# Side-chain preferences of a nanobody designed against a mycobacterial CdiI domain

The surface covered by the nanobody was made up of helices and their adjoining loops, with aromatic, polar and charged side chains lying close together. It belonged to a CdiI immunity protein domain-containing protein from Mycobacteriaceae.

Target sequence: MTRADDFDNTSWKLRQFFGAYFHEDWSLDANDTEEVVEQYLAENRVSPEQAAKLAARIDQIIATHPESELKRVLFDTWGSYYAATAPETYATWLAEIAARFRQVT

Starting nanobody (VHH) sequence: QVQLVESGGGLVQAEGSLRLSCLVSGDNFERYRGGWYRQAPGKQREFVARIQGKYYEFYADSVRGRFTISKDNSKKTLYLQMGSLQPEDTAVYYCRLGLSSAYWGQGTQVTVSS

All structures and outcomes were computational predictions of the interface and its quality, and none was checked by experiment. Residues were numbered sequentially along each chain, not by an antibody scheme. Each trial mutated the best binder so far, called the template, and was judged against it.

Trial 1. Gly98Thr, in CDR3, greatly improved predicted binding. The starting nanobody could not be placed reliably on the target, so there were no earlier contacts to compare. The threonine hydrogen-bonded to target Asp25 and lay against both that residue and target Leu28. A small hydroxyl-bearing side chain plausibly suited this site by offering the carboxylate a donor that glycine lacked. The mutant became the template.

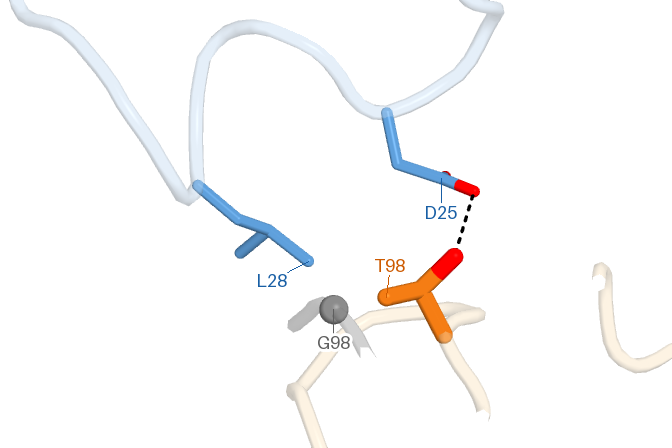
Gly98Thr beside target Asp25 and Leu28, with the old residue in gray, the new side chain in orange and target residues in blue. In every panel, a dashed line is a polar contact in that particular model; the text counts only contacts that most of the models share.

Trial 2. With Tyr56Trp, in CDR2, the modelled interaction got stronger. The tyrosine had only grazed target Arg15 and Asp76, whereas tryptophan rested on target Phe75, Gly79 and Tyr81. The larger indole probably covered an aromatic patch that the phenol could not reach. The mutation was kept.

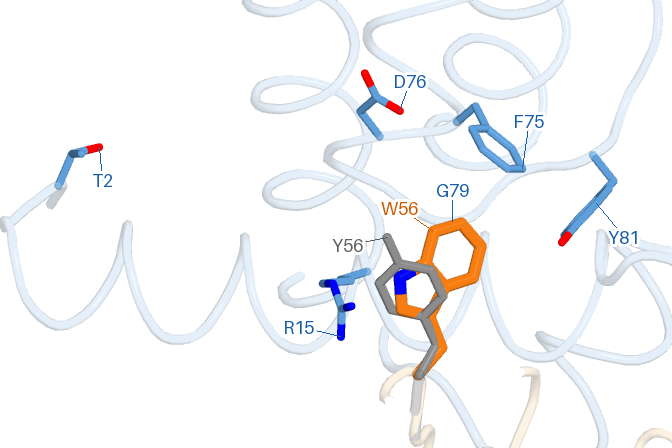
Tyr56Trp among target Arg15, Phe75, Asp76, Gly79 and Tyr81.

Trial 3. Lys54Arg, in CDR2, left predicted binding unchanged. Neither side chain held a consistent contact with the target, so exchanging one positive group for another had little to act on. The template retained lysine.

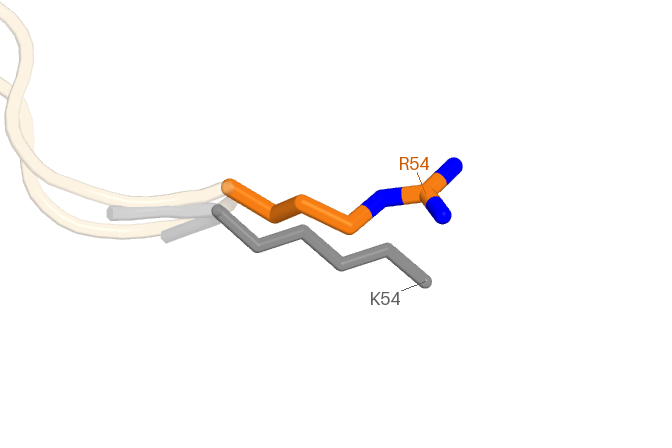
Lys54Arg, with no target residue near enough to be drawn.

Trial 4. Leu99Arg, in CDR3, was predicted to be tolerated, without benefit. Leucine and arginine alike only brushed target Asp25. A positive charge near this acid was evidently not enough to produce a salt bridge, and the mutation was set aside.

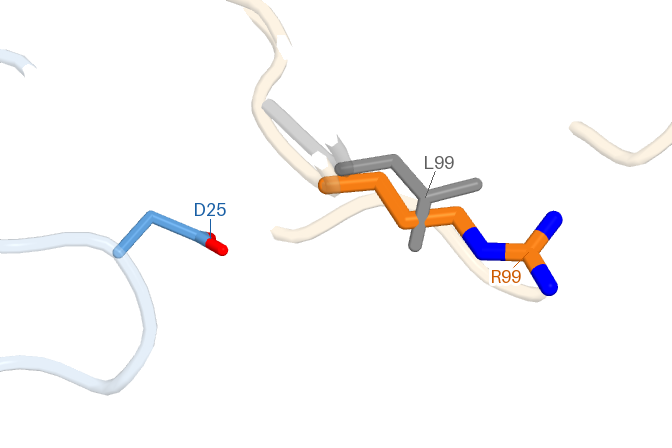
Leu99Arg next to target Asp25.

Trial 5. Arg33Tyr+Ala102Ile, in CDR1 and CDR3, was inferior by the score. Binder Arg33 had formed salt bridges with target Glu24 and Asp25; tyrosine still lay against Glu24 and hydrogen-bonded to it, but offered no charge. Isoleucine made fuller contact with target Leu28 than alanine had. Elsewhere, binder Arg50 met target Ala20 but lost its salt bridge to Asp25, and binder Thr98 lost its hydrogen bond to Asp25 and its contact with Leu28. Poorer pairing with the two acids probably outweighed the added packing, although the mutations were not separated. Neither was kept.

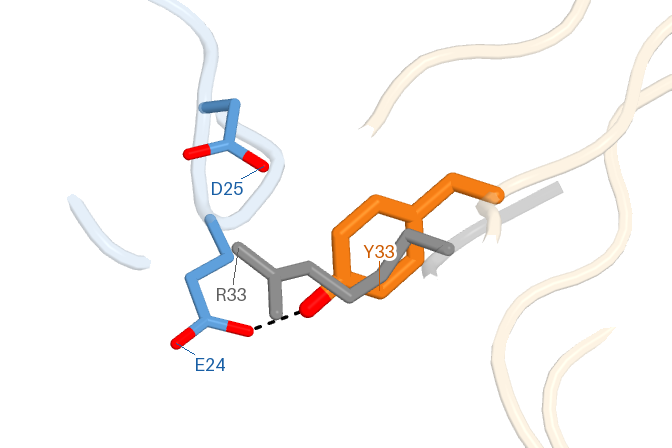
Arg33Tyr with target Glu24 and Asp25.

Trial 6. Arg33His+Arg50Lys, in CDR1 and CDR2, sharply reduced predicted binding. Histidine replaced two salt bridges with a hydrogen bond to target Asp25. Binder Arg50 had lain against target His23, hydrogen-bonded to it and paired with Asp25, whereas lysine turned to target Ala20 and its backbone. Binder Gln52 also left target Tyr81, and binder Trp56 left target Phe75 and Gly79. New framework contacts, from Lys43 to target Arg45 and from Asp61 to target Lys13, did not compensate. The broad, charged guanidinium groups seemed better suited to this acidic loop, and both arginines stayed.

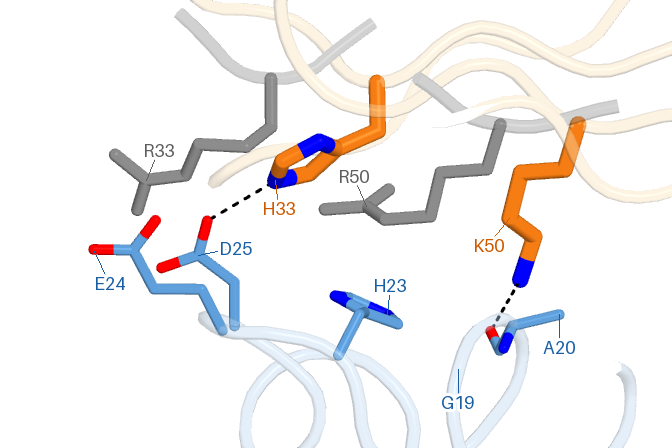
Arg33His+Arg50Lys with target Gly19, Ala20, His23, Glu24 and Asp25.

Trial 7. The modelled interaction got weaker with Glu57Arg, in CDR2. Glutamate had lightly touched target Arg15 and Gln16, and arginine grazed only the latter. Next to it, binder Trp56 shifted from target Phe75 to Arg15. Reversing the charge near a target arginine may have been unfavorable, but such faint contacts left the cause uncertain. Glutamate was retained.

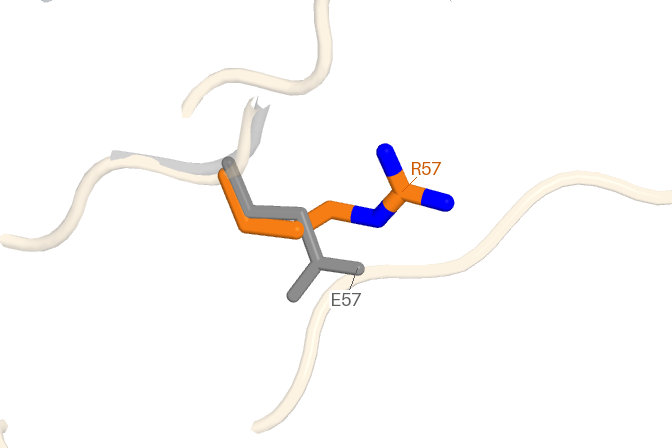
Glu57Arg, with no target residue within drawing distance.

Trial 8. Arg50Lys+Leu99Val was predicted to be severely damaging. Lysine hydrogen-bonded to the backbone of target Gly19 in place of arginine's interactions with target His23 and Asp25. Valine, like leucine, hardly reached Asp25. Binder Thr98 also lost its hold on that aspartate, and binder Phe58 parted from target Arg15. Since position 99 was peripheral and had accepted arginine, Arg50Lys was the likelier cause, though it was not tested alone. The pair was discarded.

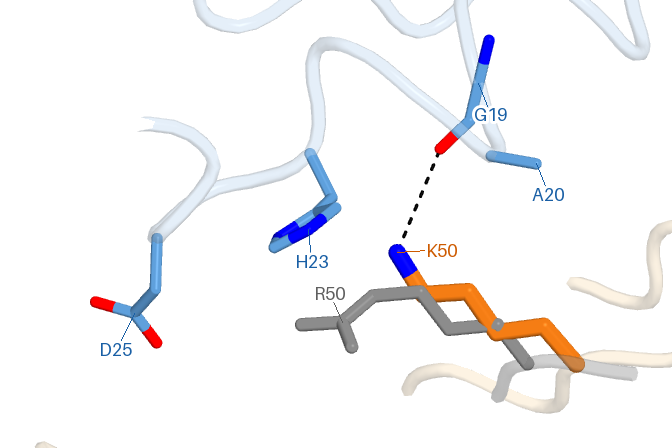
Arg50Lys with target Gly19, Ala20, His23 and Asp25.

Trial 9. Gly53Arg+Ser100Gly, in CDR2 and CDR3, was superior by the score. Position 53, previously without a stable partner, now lay against target Phe75. Serine at position 100 had skimmed target Leu28, while glycine made a backbone hydrogen bond to target Asp25. Binder Gln52 lost contact with target Tyr81. Either the added packing or a more pliable CDR3 backbone could have accounted for the gain, and both mutations entered the template.

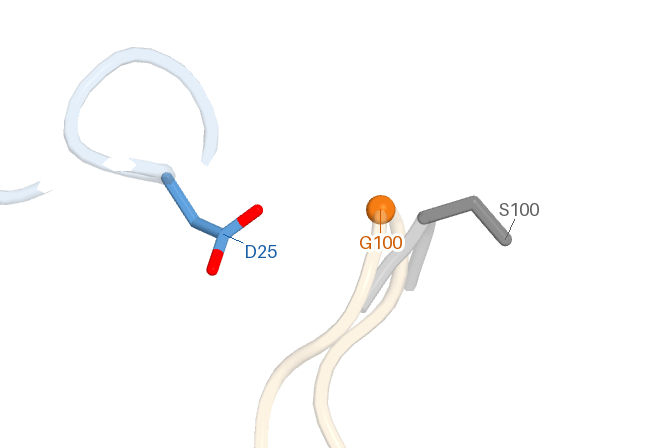
Ser100Gly beside target Asp25.

Trial 10. Lys54Arg, repeated on the new template, again made no appreciable difference to predicted binding. Arginine just reached target Phe75, where lysine had no lasting contact. Binder Phe47 settled against target Tyr21, and binder Gln52 hydrogen-bonded to the backbone of target Gly19, but these additions brought no advantage. The mutation was not adopted.

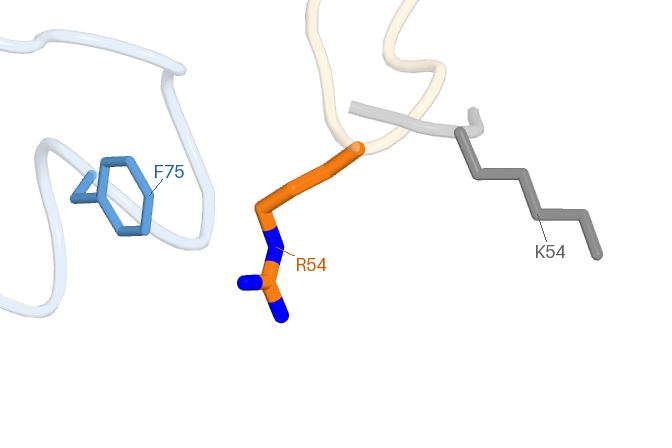
Lys54Arg near target Phe75.

Trial 11. Tyr59Phe+Ser101Gly, in CDR2 and CDR3, was level with the template by the score. Phenylalanine preserved both the packing against target Trp12 and the backbone hydrogen bond to target Gln16, suggesting that the tyrosine hydroxyl was dispensable. Position 101 remained at the edge of target Leu28, and binder Phe47 again met target Tyr21. The template stood.

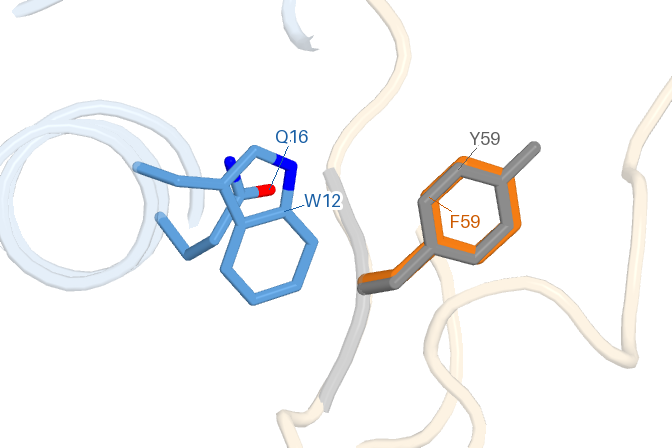
Tyr59Phe with target Trp12 and Gln16.

Trial 12. Predicted binding was reduced by Tyr59Arg. The hydrogen bond to target Gln16 survived, as might be expected of a backbone interaction, but the packing against target Trp12 disappeared. A new contact between binder Asp61 and target Lys13 did not make up for it. Taken with the phenylalanine variant, this pointed to the aromatic ring as the useful part of position 59, and tyrosine remained.

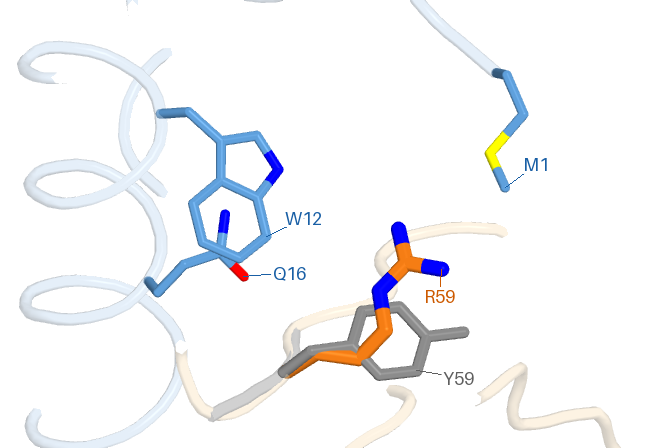
Tyr59Arg with target Met1, Trp12 and Gln16.

Trial 13. Arg53Phe left the modelled interaction about as strong as before. Both residues rested on target Phe75, so bulk seemed to matter more than charge here in this template. Binder Arg33 lost its packing against target Glu24 and its salt bridge to target Asp25, while binder Phe47 gained contact with target Tyr21. Arginine was retained.

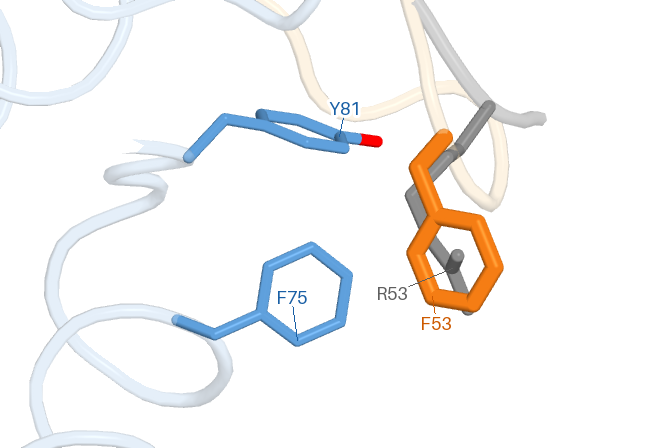
Arg53Phe beside target Phe75 and Tyr81.

Trial 14. Tyr55Gln, in CDR2, was predicted to be tolerated. It removed only a glancing contact with target Met1, and glutamine found no partner. The contacts from binder Phe47 to target Tyr21 and from binder Gln52 to the backbone of target Gly19 reappeared without benefit. The template did not change.

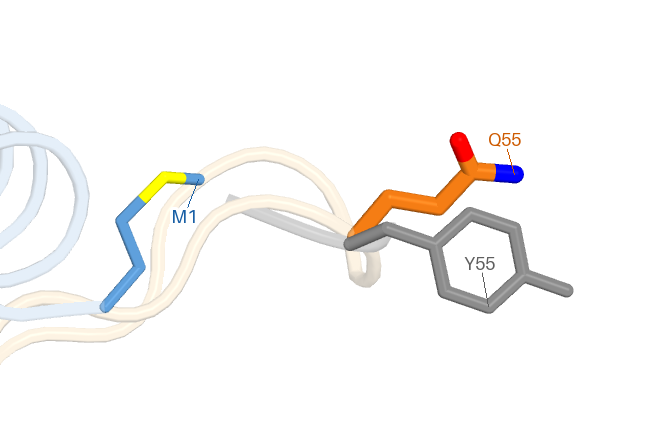
Tyr55Gln near target Met1.

Trial 15. With Tyr55Ile, predicted binding was likewise unchanged. Isoleucine also gave up the faint contact with target Met1, and binder Phe47 once more lay against target Tyr21. Aromatic, polar and branched side chains thus appeared interchangeable at position 55, and the mutation was not carried forward.

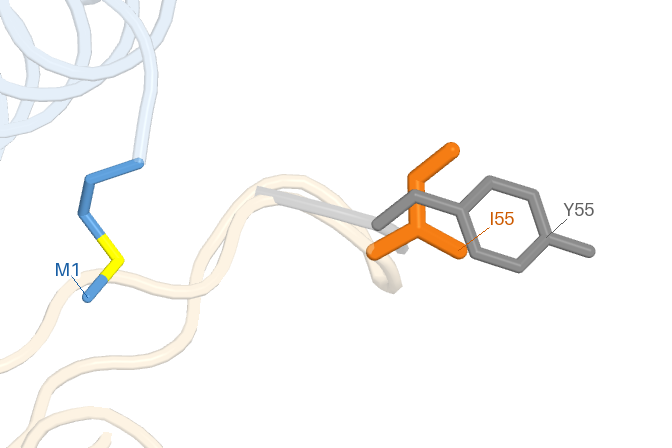
Tyr55Ile near target Met1.

Trial 16. Gly100Leu was neither superior nor inferior by the score. The backbone hydrogen bond to target Asp25 gave way to slight contact with target Leu28, again accompanied by binder Phe47 meeting target Tyr21. Glycine and its hydrogen bond therefore seemed inessential, although glycine stayed in the template.

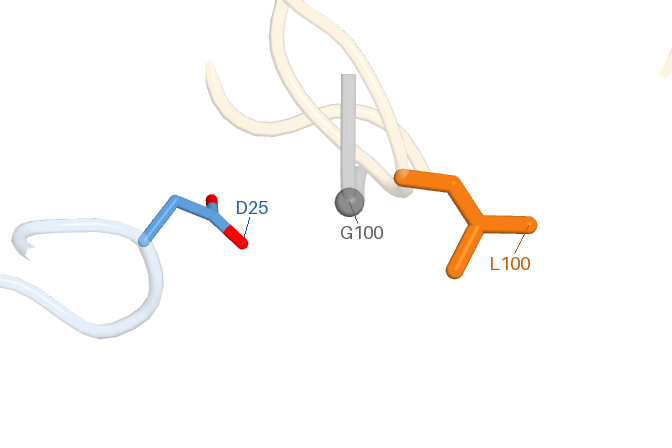
Gly100Leu beside target Asp25.

Trial 17. The modelled interaction held steady with Thr98Ser. Serine kept the hydrogen bond and packing with target Asp25 but, lacking the methyl group, no longer lay against target Leu28. Binder Arg50 traded its hydrogen bond to target His23 for one to the backbone of target Ala20, binder Gln52 bonded to the backbone of target Glu24, and binder Phe47 met target Tyr21. The hydroxyl appeared to be the important feature at position 98. Threonine was retained.

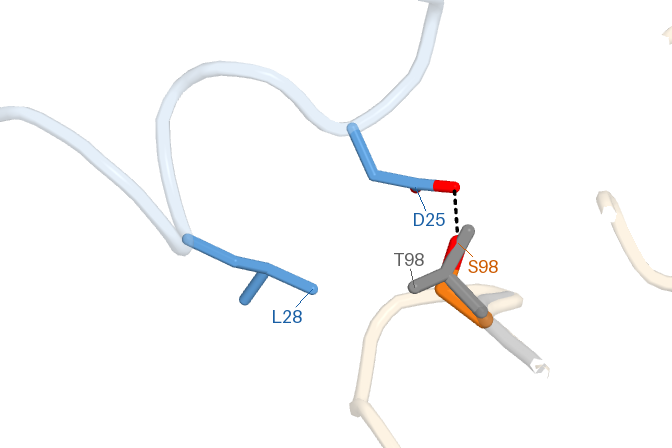
Thr98Ser with target Asp25 and Leu28.

Trial 18. Gln52Asp, in CDR2, was predicted to be advantageous. Glutamine had rested on target His23, whereas aspartate lay against target Tyr81 and hydrogen-bonded to it, a natural pairing of carboxylate and phenol. The adjacent binder Arg53 gained packing and a salt bridge with target Glu24, and binder Arg50 bonded to the backbone of target Ala20, although binder Trp56 left target Phe75. The benefit probably came from this rearranged polar network as well as from the aspartate's own contacts. The mutant became the template.

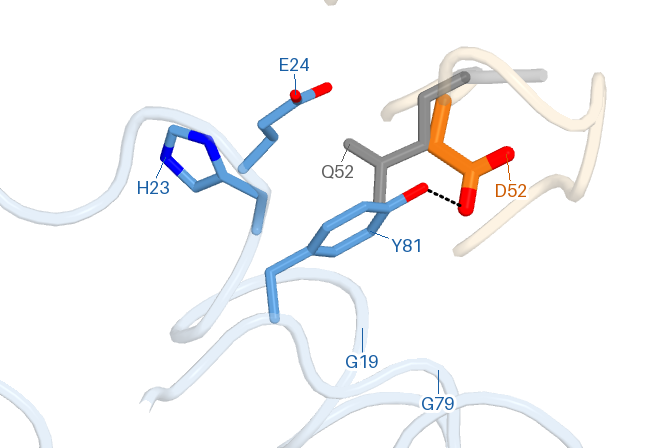
Gln52Asp among target Gly19, His23, Glu24, Gly79 and Tyr81.

Trial 19. Tyr55Gly had no clear effect on predicted binding. Neither residue engaged the target in this template, and a new backbone hydrogen bond from binder Arg53 to target Glu24 brought no evident gain. Even complete removal of the side chain was thus accepted, but the mutation was not kept.

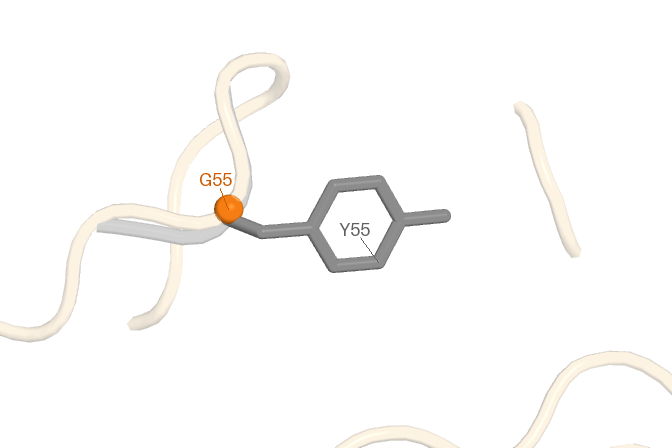
Tyr55Gly, with no target residue close enough to be shown.

The best design was that of trial 18, which carried Gln52Asp+Gly53Arg+Tyr56Trp+Gly98Thr+Ser100Gly. It was far superior to the starting nanobody by the score, and its interface was predicted with confidence.

Final sequence: QVQLVESGGGLVQAEGSLRLSCLVSGDNFERYRGGWYRQAPGKQREFVARIDRKYWEFYADSVRGRFTISKDNSKKTLYLQMGSLQPEDTAVYYCRLTLGSAYWGQGTQVTVSS

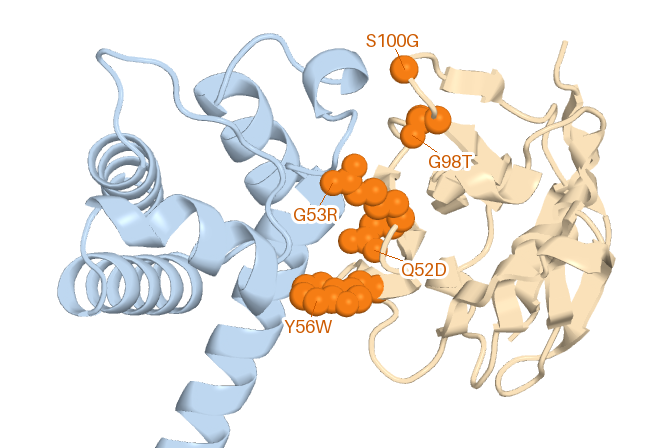
The final complex, with the target in pale blue, the binder in pale orange and side chains that differ from the start as orange spheres.

Overall, the predictions favored a binder that surrounded the target's His23, Glu24 and Asp25 loop with positive charges and hydrogen-bond donors. In the final model, binder Arg33 paired with both acids, Arg53 paired with Glu24, and Arg50 held His23. A small hydroxyl-bearing residue at binder position 98, either threonine or serine, suited Asp25. Beside this loop, the target surface around Gly79 and Tyr81 favored tryptophan at binder position 56 and aspartate at 52.

Along the helical face, the models relied on aromatic rings. Binder position 59 accepted tyrosine or phenylalanine against target Trp12, while binder Phe58 covered target Arg15, Gln16, Gly19 and Ala20, and binder Phe47 covered target Ala20 and Tyr21. Salt bridges joined binder Asp61 to target Lys13 and binder Arg96 to target Asp29, although these two binder residues, like the two phenylalanines, were never varied.

The predictions argued against arginine at binder positions 57 and 59, and against combinations that replaced binder Arg33 or Arg50, even with a residue as similar as lysine at 50. The substitutions tried at binder positions 54, 55, 99 and 101 offered no predicted gain.